Binder substitutions on the first helix of an acetyltransferase

The target is an acetyltransferase, an enzyme of the kind that moves an acetyl group from acetyl-CoA to another molecule; the chain used here may be only one domain of it. The binder is a small designed protein of 88 residues.

Target sequence: MIINNIKKKLYLHRCKRVAKQCGDNLKVNGESYVTPNTILGNNVNFNGMKIQGFGNVVIGDNFHSGIDCMIITSIHNYDNGNAIPYDDTVISKDVIIEDNVWLGNRVIILPGVKISEGAIIQAGSVVVNDIEKCAIVGGHPAKTFKYRDIEHYEKLKKEKKFH

Starting binder, the first template: MDDDWYYEQLLSLDDDDEFDEEFLDSDDLFEEDMKVIDEYEKIFDNAKNPEGRLAVLRAIKERLEKRGFDVDIFFDVEREIKEIEKKE

The site centers on the target's N-terminal helix. Its I2, I3, I6, L10 and Y11 offer greasy surface, while K7, K9 and R14 add positive charge. Nearby loops and strands contribute residues such as T35 and F54. In the starting model, the binder's helix 2 lies along this helix: F30 contacts L10, Y11 and R14, M34 contacts K7, L10 and Y11, and F44 contacts I2 and I3. Binder D28 forms a salt bridge with R14, and D38 and E41 each form one with K7. Binder helix 3 adds I60 against I3 and L64 against L10, and the loop after it places I73 on L10 and H13. At the other end, binder W5 and Y6 reach K93, P111 and H140.

All structures and binding outcomes below are computed, not measured in a laboratory.

1. Q: Binder L57, on helix 3, lightly touches target I2, I3 and I6. What does L57→Y do?
A: This substitution is predicted to be harmful, so the template stays as it was. Y57 makes firmer contact with I6, and I60 also reaches I6, while E31 gains a hydrogen bond to target Y33. Yet the whole binder shifts. A likely reason is that the bulkier, more polar tyrosine fits poorly in a place that suited leucine, and the new contacts don't make up for it.

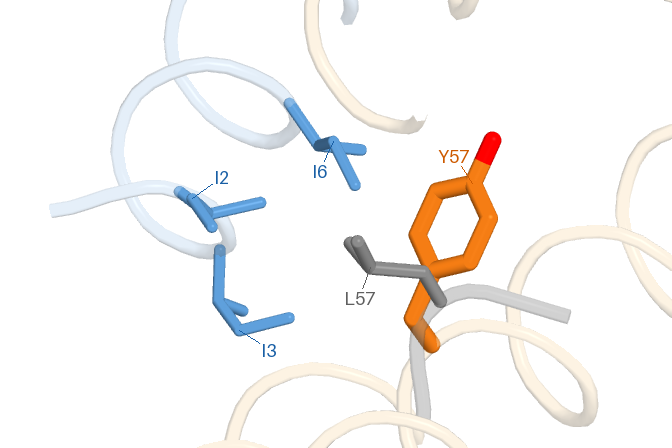
Close-up of L57→Y, with the old side chain gray, the new one orange, and target residues I2, I3 and I6 blue. In every panel, a dashed line is a polar contact in that particular model; a bond that most other predictions lack is treated as absent in the text.

2. Q: Binder S26, on helix 2, has no lasting contact with the target. What follows from S26→A?
A: Predicted affinity is essentially unchanged, and the template is kept. A26 makes no lasting contact either. The swap removes a small polar group that was not engaging the target, which probably explains why so little happens.

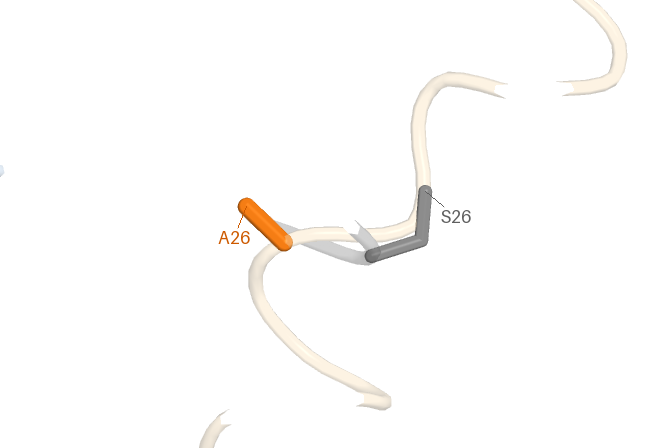
Close-up of S26→A, with no target residue close enough to be drawn.

3. Q: Binder L24, on helix 2, only grazes target R14. How does L24→Y compare?
A: The calculation neither favors nor disfavors it, and the template stands. Y24 reaches a new group of target residues, Y33, K50, I51 and Q52, so the contact surface grows without any predicted benefit. The contacts don't show why; the lesson is that more touching is not automatically tighter predicted binding.

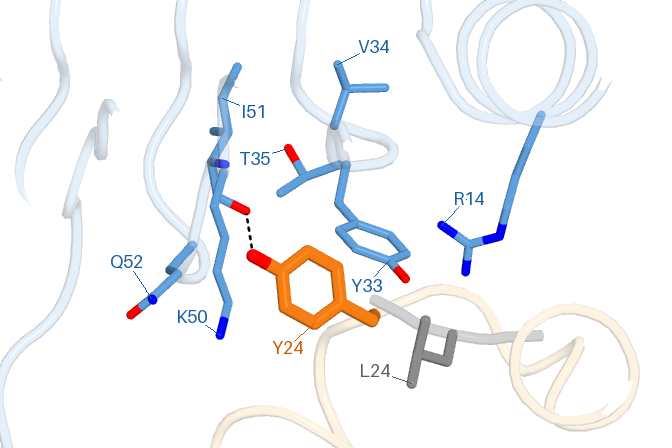
Close-up of L24→Y, with target residues including R14, Y33, K50, I51 and Q52.

4. Q: Binder Q9, on helix 1, rests against target L110. What does Q9→Y change?
A: The variant is predicted to be harmless but no improvement, so the template is retained. Y9 keeps L110 and adds I108, V126 and H140, while W5 gains V128. As with Y24, a larger aromatic side chain collects more neighbors with no predicted gain, and the contacts alone don't explain that.

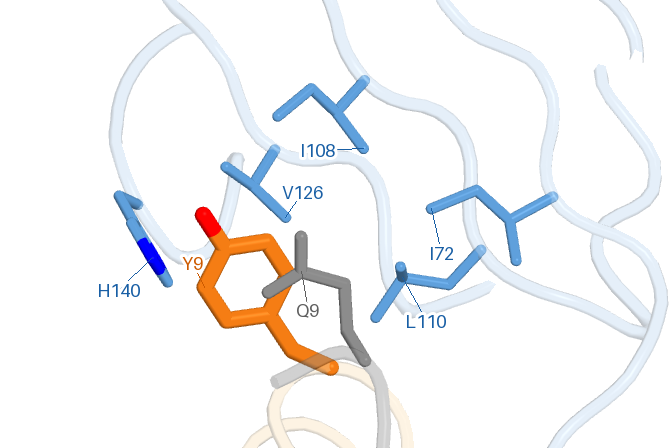
Close-up of Q9→Y, with target residues I72, I108, L110, V126 and H140.

5. Q: Binder F23, on helix 2, sits against target T35. What is the effect of F23→L?
A: Little changes in predicted affinity, and the template carries on with F23. L23 loses T35 and has only a slight touch on P36, though L13 elsewhere gains contact with I72. Leucine is smaller but still hydrophobic, which may be enough at this position.

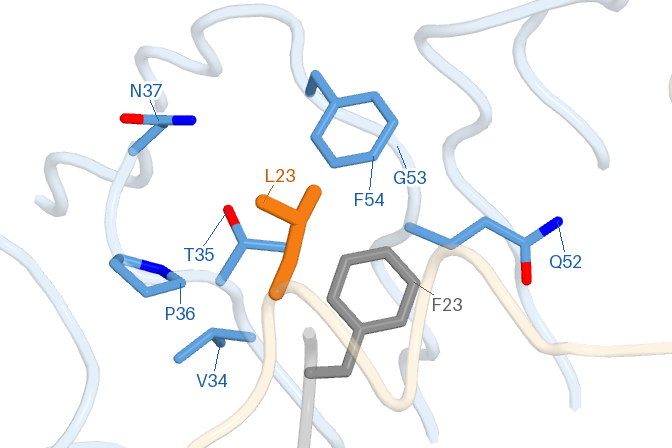
Close-up of F23→L, with target residues including T35, P36 and F54.

6. Q: The template still has Q9 against target L110. What does a negative charge do there, in Q9→E?
A: Again the prediction is neutral, and the template does not change. E9 keeps the L110 contact. Elsewhere, D15 forms a salt bridge with target K50, while I73 loses L10. Glutamate is close to glutamine in size, so it can plausibly fill the same space, and the added charge has no clear predicted effect.

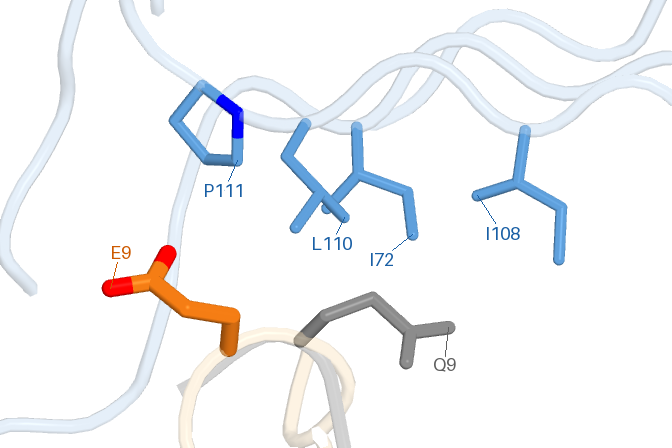
Close-up of Q9→E, with target residues I72, I108, L110 and P111.

7. Q: Four substitutions now come together: Y6→F and E8→L on helix 1, E22→Q on helix 2, and I73→T in the loop before helix 4. How does the variant fare?
A: Taken together they are predicted to be harmless, and none is carried forward. F6 loses H140. L8 keeps target Y78 but gives up I75 and the hydrogen bond to Y78. Q22 gains firmer contact with F54, and T73 is left with light touches on I6, K9 and L10. The backbone of D72 gains a hydrogen bond to K9, while D76 loses its salt bridge with that lysine. Gains and losses may offset one another, but the set cannot show what each substitution does.

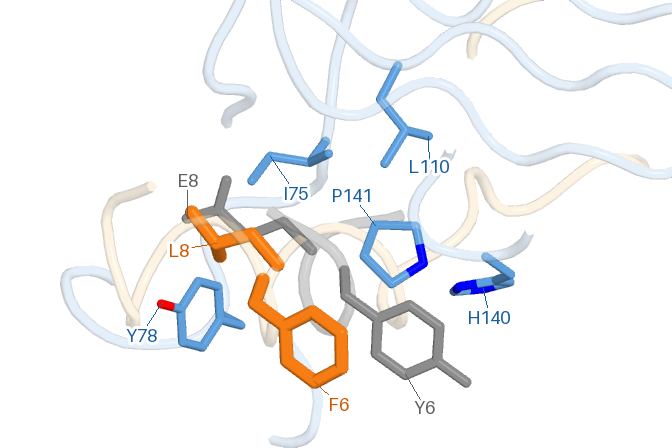
Close-up of Y6→F and E8→L, with target residues I75, Y78, L110, H140 and P141.

8. Q: Binder I60, on helix 3, sits against target I3. What happens with I60→E?
A: The substitution is disfavored by the calculation, and the template keeps I60. The model no longer settles on a dependable placement for the binder, so there are no new contacts to compare. The likely cause is charge: glutamate is poorly suited to a greasy spot beside I3.

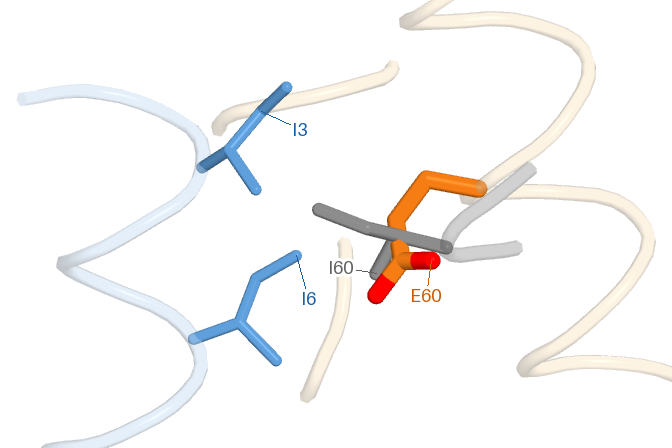
Close-up of I60→E, with target residues I3 and I6.

9. Q: What do W5→Y on helix 1, D20→Y in a loop, I37→M on helix 2 and V77→N on helix 4 do as a set?
A: Predicted affinity stays level, so the template remains without them. Y5 keeps only a faint touch on K93 and loses P111, Y20 lightly meets K50, M37 holds K7 as I37 did, and N77 loses I6. The binder shifts: F74 reaches K9 and L10 and F75 reaches I6, while L64 and I73 leave L10. The new loop contacts may compensate for those lost, though no single substitution can be judged.

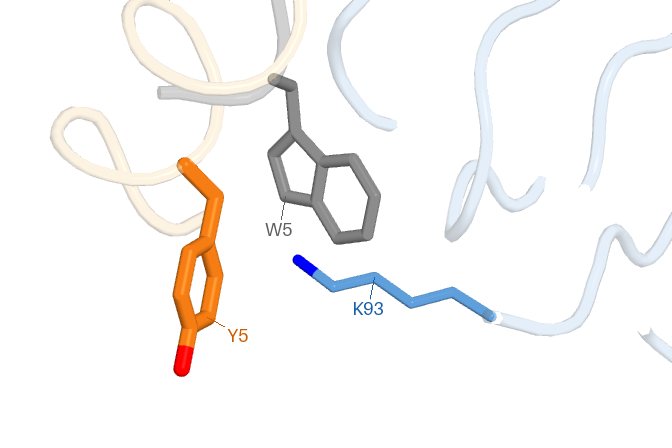
Close-up of W5→Y, with the old binder laid onto the new pose and target residue K93.

10. Q: Binder F30, on helix 2, touches target L10, Y11 and R14. What does F30→I do?
A: It is expected to reduce affinity, and the template keeps F30. The model finds no reliable placement for this variant. Isoleucine is also hydrophobic, so greasiness alone is apparently not enough; the larger aromatic ring probably matters beside L10, Y11 and R14.

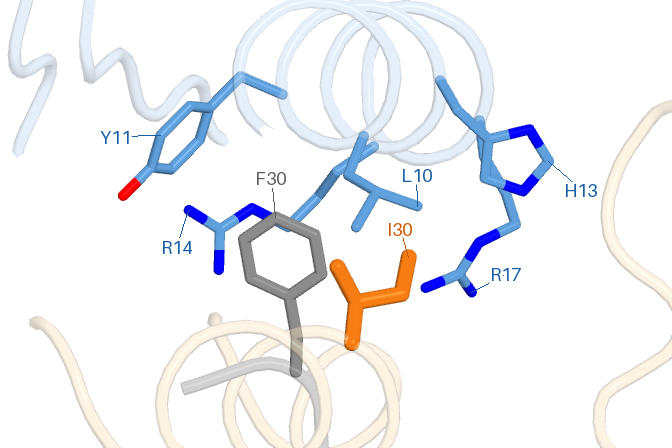
Close-up of F30→I, with target residues L10, Y11, H13, R14 and R17.

11. Q: Next to F30, binder E31 lightly touches target Y33. What is the result of E31→F?
A: This one is expected to enhance affinity, and F31 becomes part of the new template. F31 makes fuller contact with Y33 and adds R14. The binder also shifts, and the backbone of D72 gains a hydrogen bond to K9. A plausible reason is that an aromatic ring suits the space between Y33 and R14 better than glutamate does.

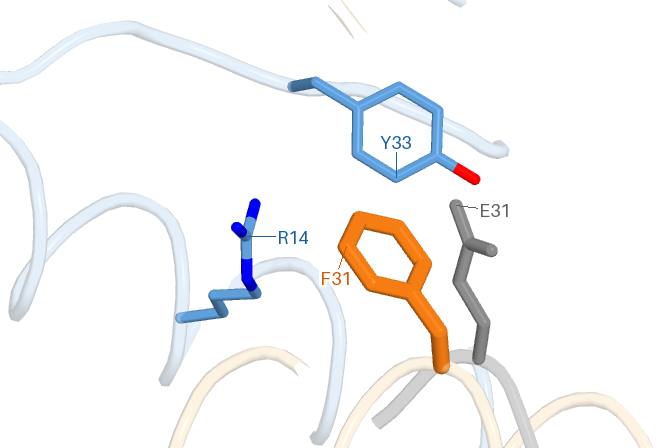
Close-up of E31→F, with target residues R14 and Y33.

12. Q: In the template with F31, binder I73 lightly touches target I6, K9 and L10. How does I73→F alone perform?
A: On its own it is predicted to be neutral, and I73 stays in the template. F73 makes fuller contact with K9, and its backbone forms a hydrogen bond to that lysine. The binder shifts, bringing I60 to I6 and F74 to K9 and L10, but L64 leaves L10, and D72 and D76 lose their polar links to K9. This looks like an exchange of contacts more than a net gain.

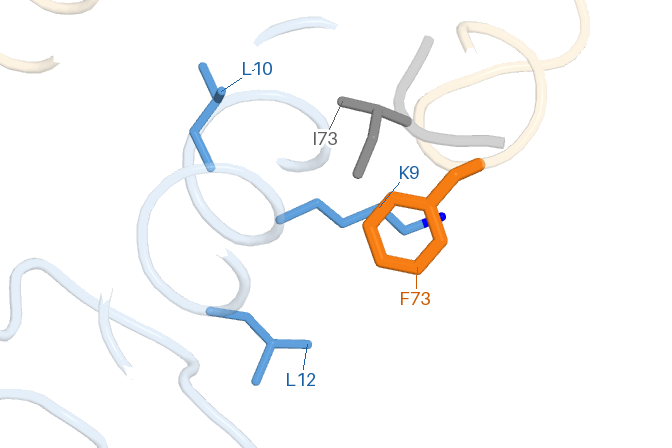
Close-up of I73→F, with target residues K9, L10 and L12.

13. Q: Binder V77, on helix 4, sits against target I6. What does V77→A do?
A: Predicted affinity is higher, and A77 joins F31 in the template. The direct contacts don't explain this, since A77 only brushes I2 and I6. Elsewhere, Y6 gains contact and a hydrogen bond with H140, and I73 contacts K9. Alanine's smaller size may let neighboring parts settle better, but that is only an inference.

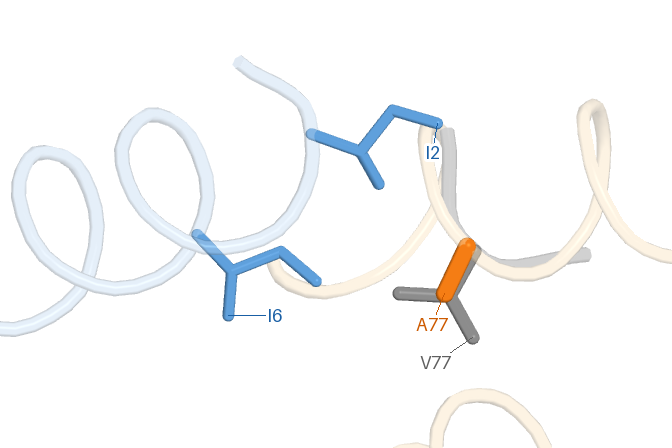
Close-up of V77→A, with target residues I2 and I6.

14. Q: Binder L10, in a loop, has no lasting contact with the target in this template. What does L10→S change?
A: Nothing of note in predicted affinity, so the template keeps L10. S10 has no lasting contact either. With no contact at stake, the switch from greasy to polar probably has little to disturb.

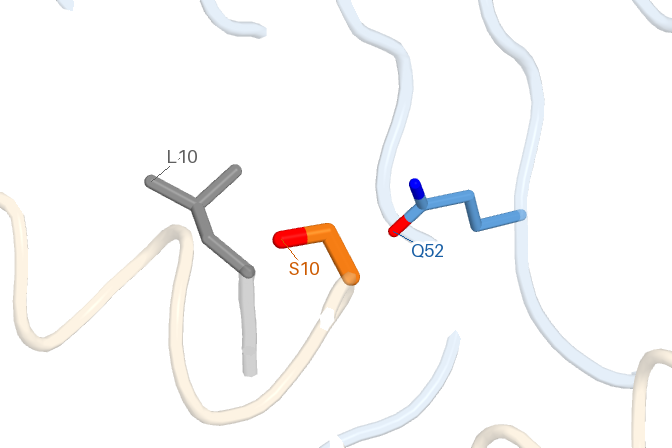
Close-up of L10→S, with the old binder laid onto the new pose and target residue Q52.

15. Q: What happens when Y6→G on helix 1, D45→N on helix 2, and L57→D and L64→V on helix 3 are made together?
A: The variant is predicted to be strongly harmful, and the template is untouched. Before the change, Y6 contacts and hydrogen-bonds H140, L57 lightly touches I2 and I3, L64 contacts L10, and D45 has no lasting contact. Afterwards the model gives no trustworthy placement. Losing the tyrosine side chain and putting a charge near I2 and I3 are both plausible causes, but the set cannot separate them.

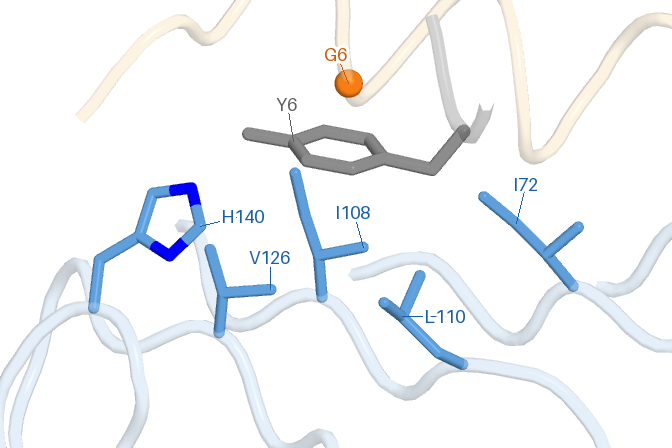
Close-up of Y6→G, with the variant laid onto the earlier design's pose and target residues I72, I108, L110, V126 and H140.

16. Q: How does the template respond to D3→S and W5→M on helix 1, L13→R in a loop, and I73→D in the loop before helix 4?
A: As a group they leave predicted affinity about level, and the template is not updated. M5 loses P111, and neither S3 nor R13 gains a lasting contact. D73 gives up the side-chain contacts with K9 and L10, but its backbone hydrogen-bonds K9. The binder shifts: L57 meets I2, F74 reaches I6 and its backbone bonds to K9, while L64 leaves L10 and D72 loses K9. Contacts regained in the loop may cover the losses.

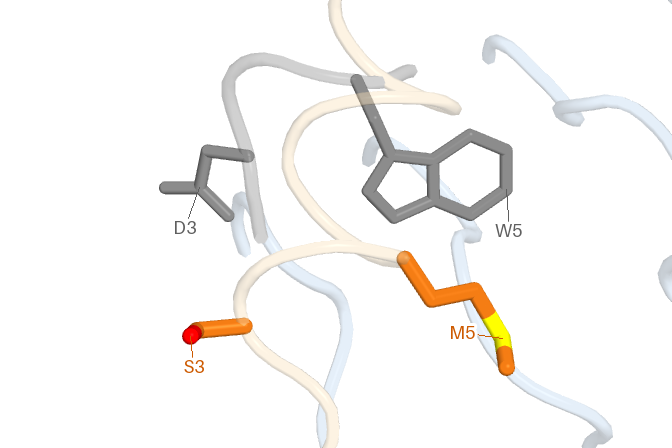
Close-up of W5→M and D3→S, with the old binder laid onto the new pose and no target residue close enough to be drawn.

17. Q: What do M34→I, I37→M and F44→Y on helix 2, together with I73→F in the loop, do to the template?
A: The combination is favored by the calculation, and all four substitutions enter the template. I34 keeps L10 and Y11 but loses K7; M37 keeps K7 and adds I3; Y44 keeps I3 and adds I2. F73 covers K9, L12 and H13, and its backbone hydrogen-bonds K9. As the binder shifts, F74 gains I6 and K9 and D33 gains L10, while F31 loses R14 and L64 and F69 lose L10. Broader hydrophobic cover of the target helix may explain the gain, but no one substitution earns the credit.

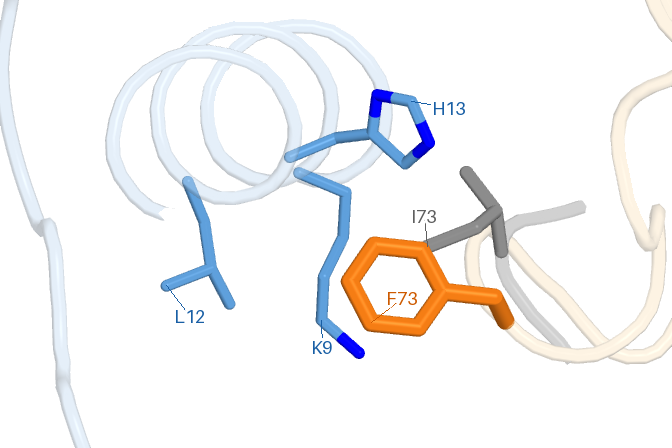
Close-up of I73→F, with the old binder laid onto the new pose and target residues K9, L12 and H13.

The best design overall is this last template, carrying E31→F, V77→A, M34→I, I37→M, F44→Y and I73→F. Its predicted affinity is far higher than that of the starting binder.

Final binder: MDDDWYYEQLLSLDDDDEFDEEFLDSDDLFFEDIKVMDEYEKIYDNAKNPEGRLAVLRAIKERLEKRGFDVDFFFDAEREIKEIEKKE

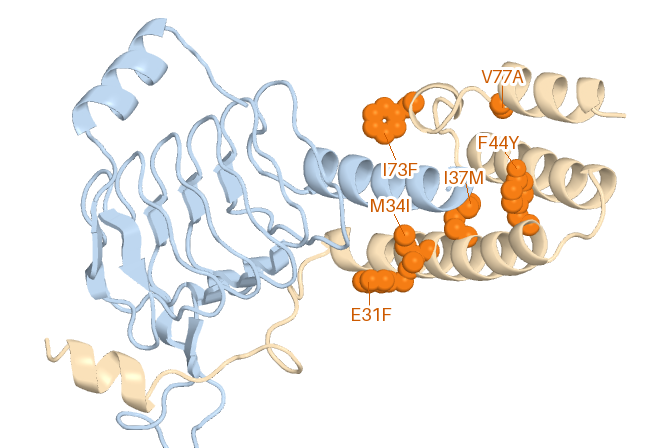
The whole final complex, with the target pale blue, the binder pale orange, and the side chains that differ from the start shown as orange spheres.

What does this target want from a binder?

The predictions favor a hydrophobic helix laid along the target's first helix. Binder position 30 carries much of this: phenylalanine is favored over isoleucine beside L10, Y11 and R14. Position 31 favors phenylalanine over glutamate near Y33. Isoleucine at 34, methionine at 37 and tyrosine at 44 cover I2, I3, K7, L10 and Y11 in the best design, but their support comes from a combined change.

On helix 3, the predictions favor isoleucine over glutamate at position 60, near I3 and I6, and leucine over tyrosine at 57, near I2. At 77, small alanine is favored over valine, even though it touches the target less.

The loop at 73 to 75 covers I2, I6, K9, L10, L12 and H13 in the final model. Position 73 is tolerant: phenylalanine alone is neutral, and it appears in a better design only alongside other changes. Acids at 27, 38 and 41 form salt bridges with R14 and K7, a sensible match of charge, though these positions were never varied.

What is best avoided is a charge at 60, and probably at 57, where aspartate was tried only within a strongly harmful set. Glycine at 6 carries the same doubt. Extra contact is no goal in itself: tyrosine at 9 or 24 touches more of the target with no predicted gain.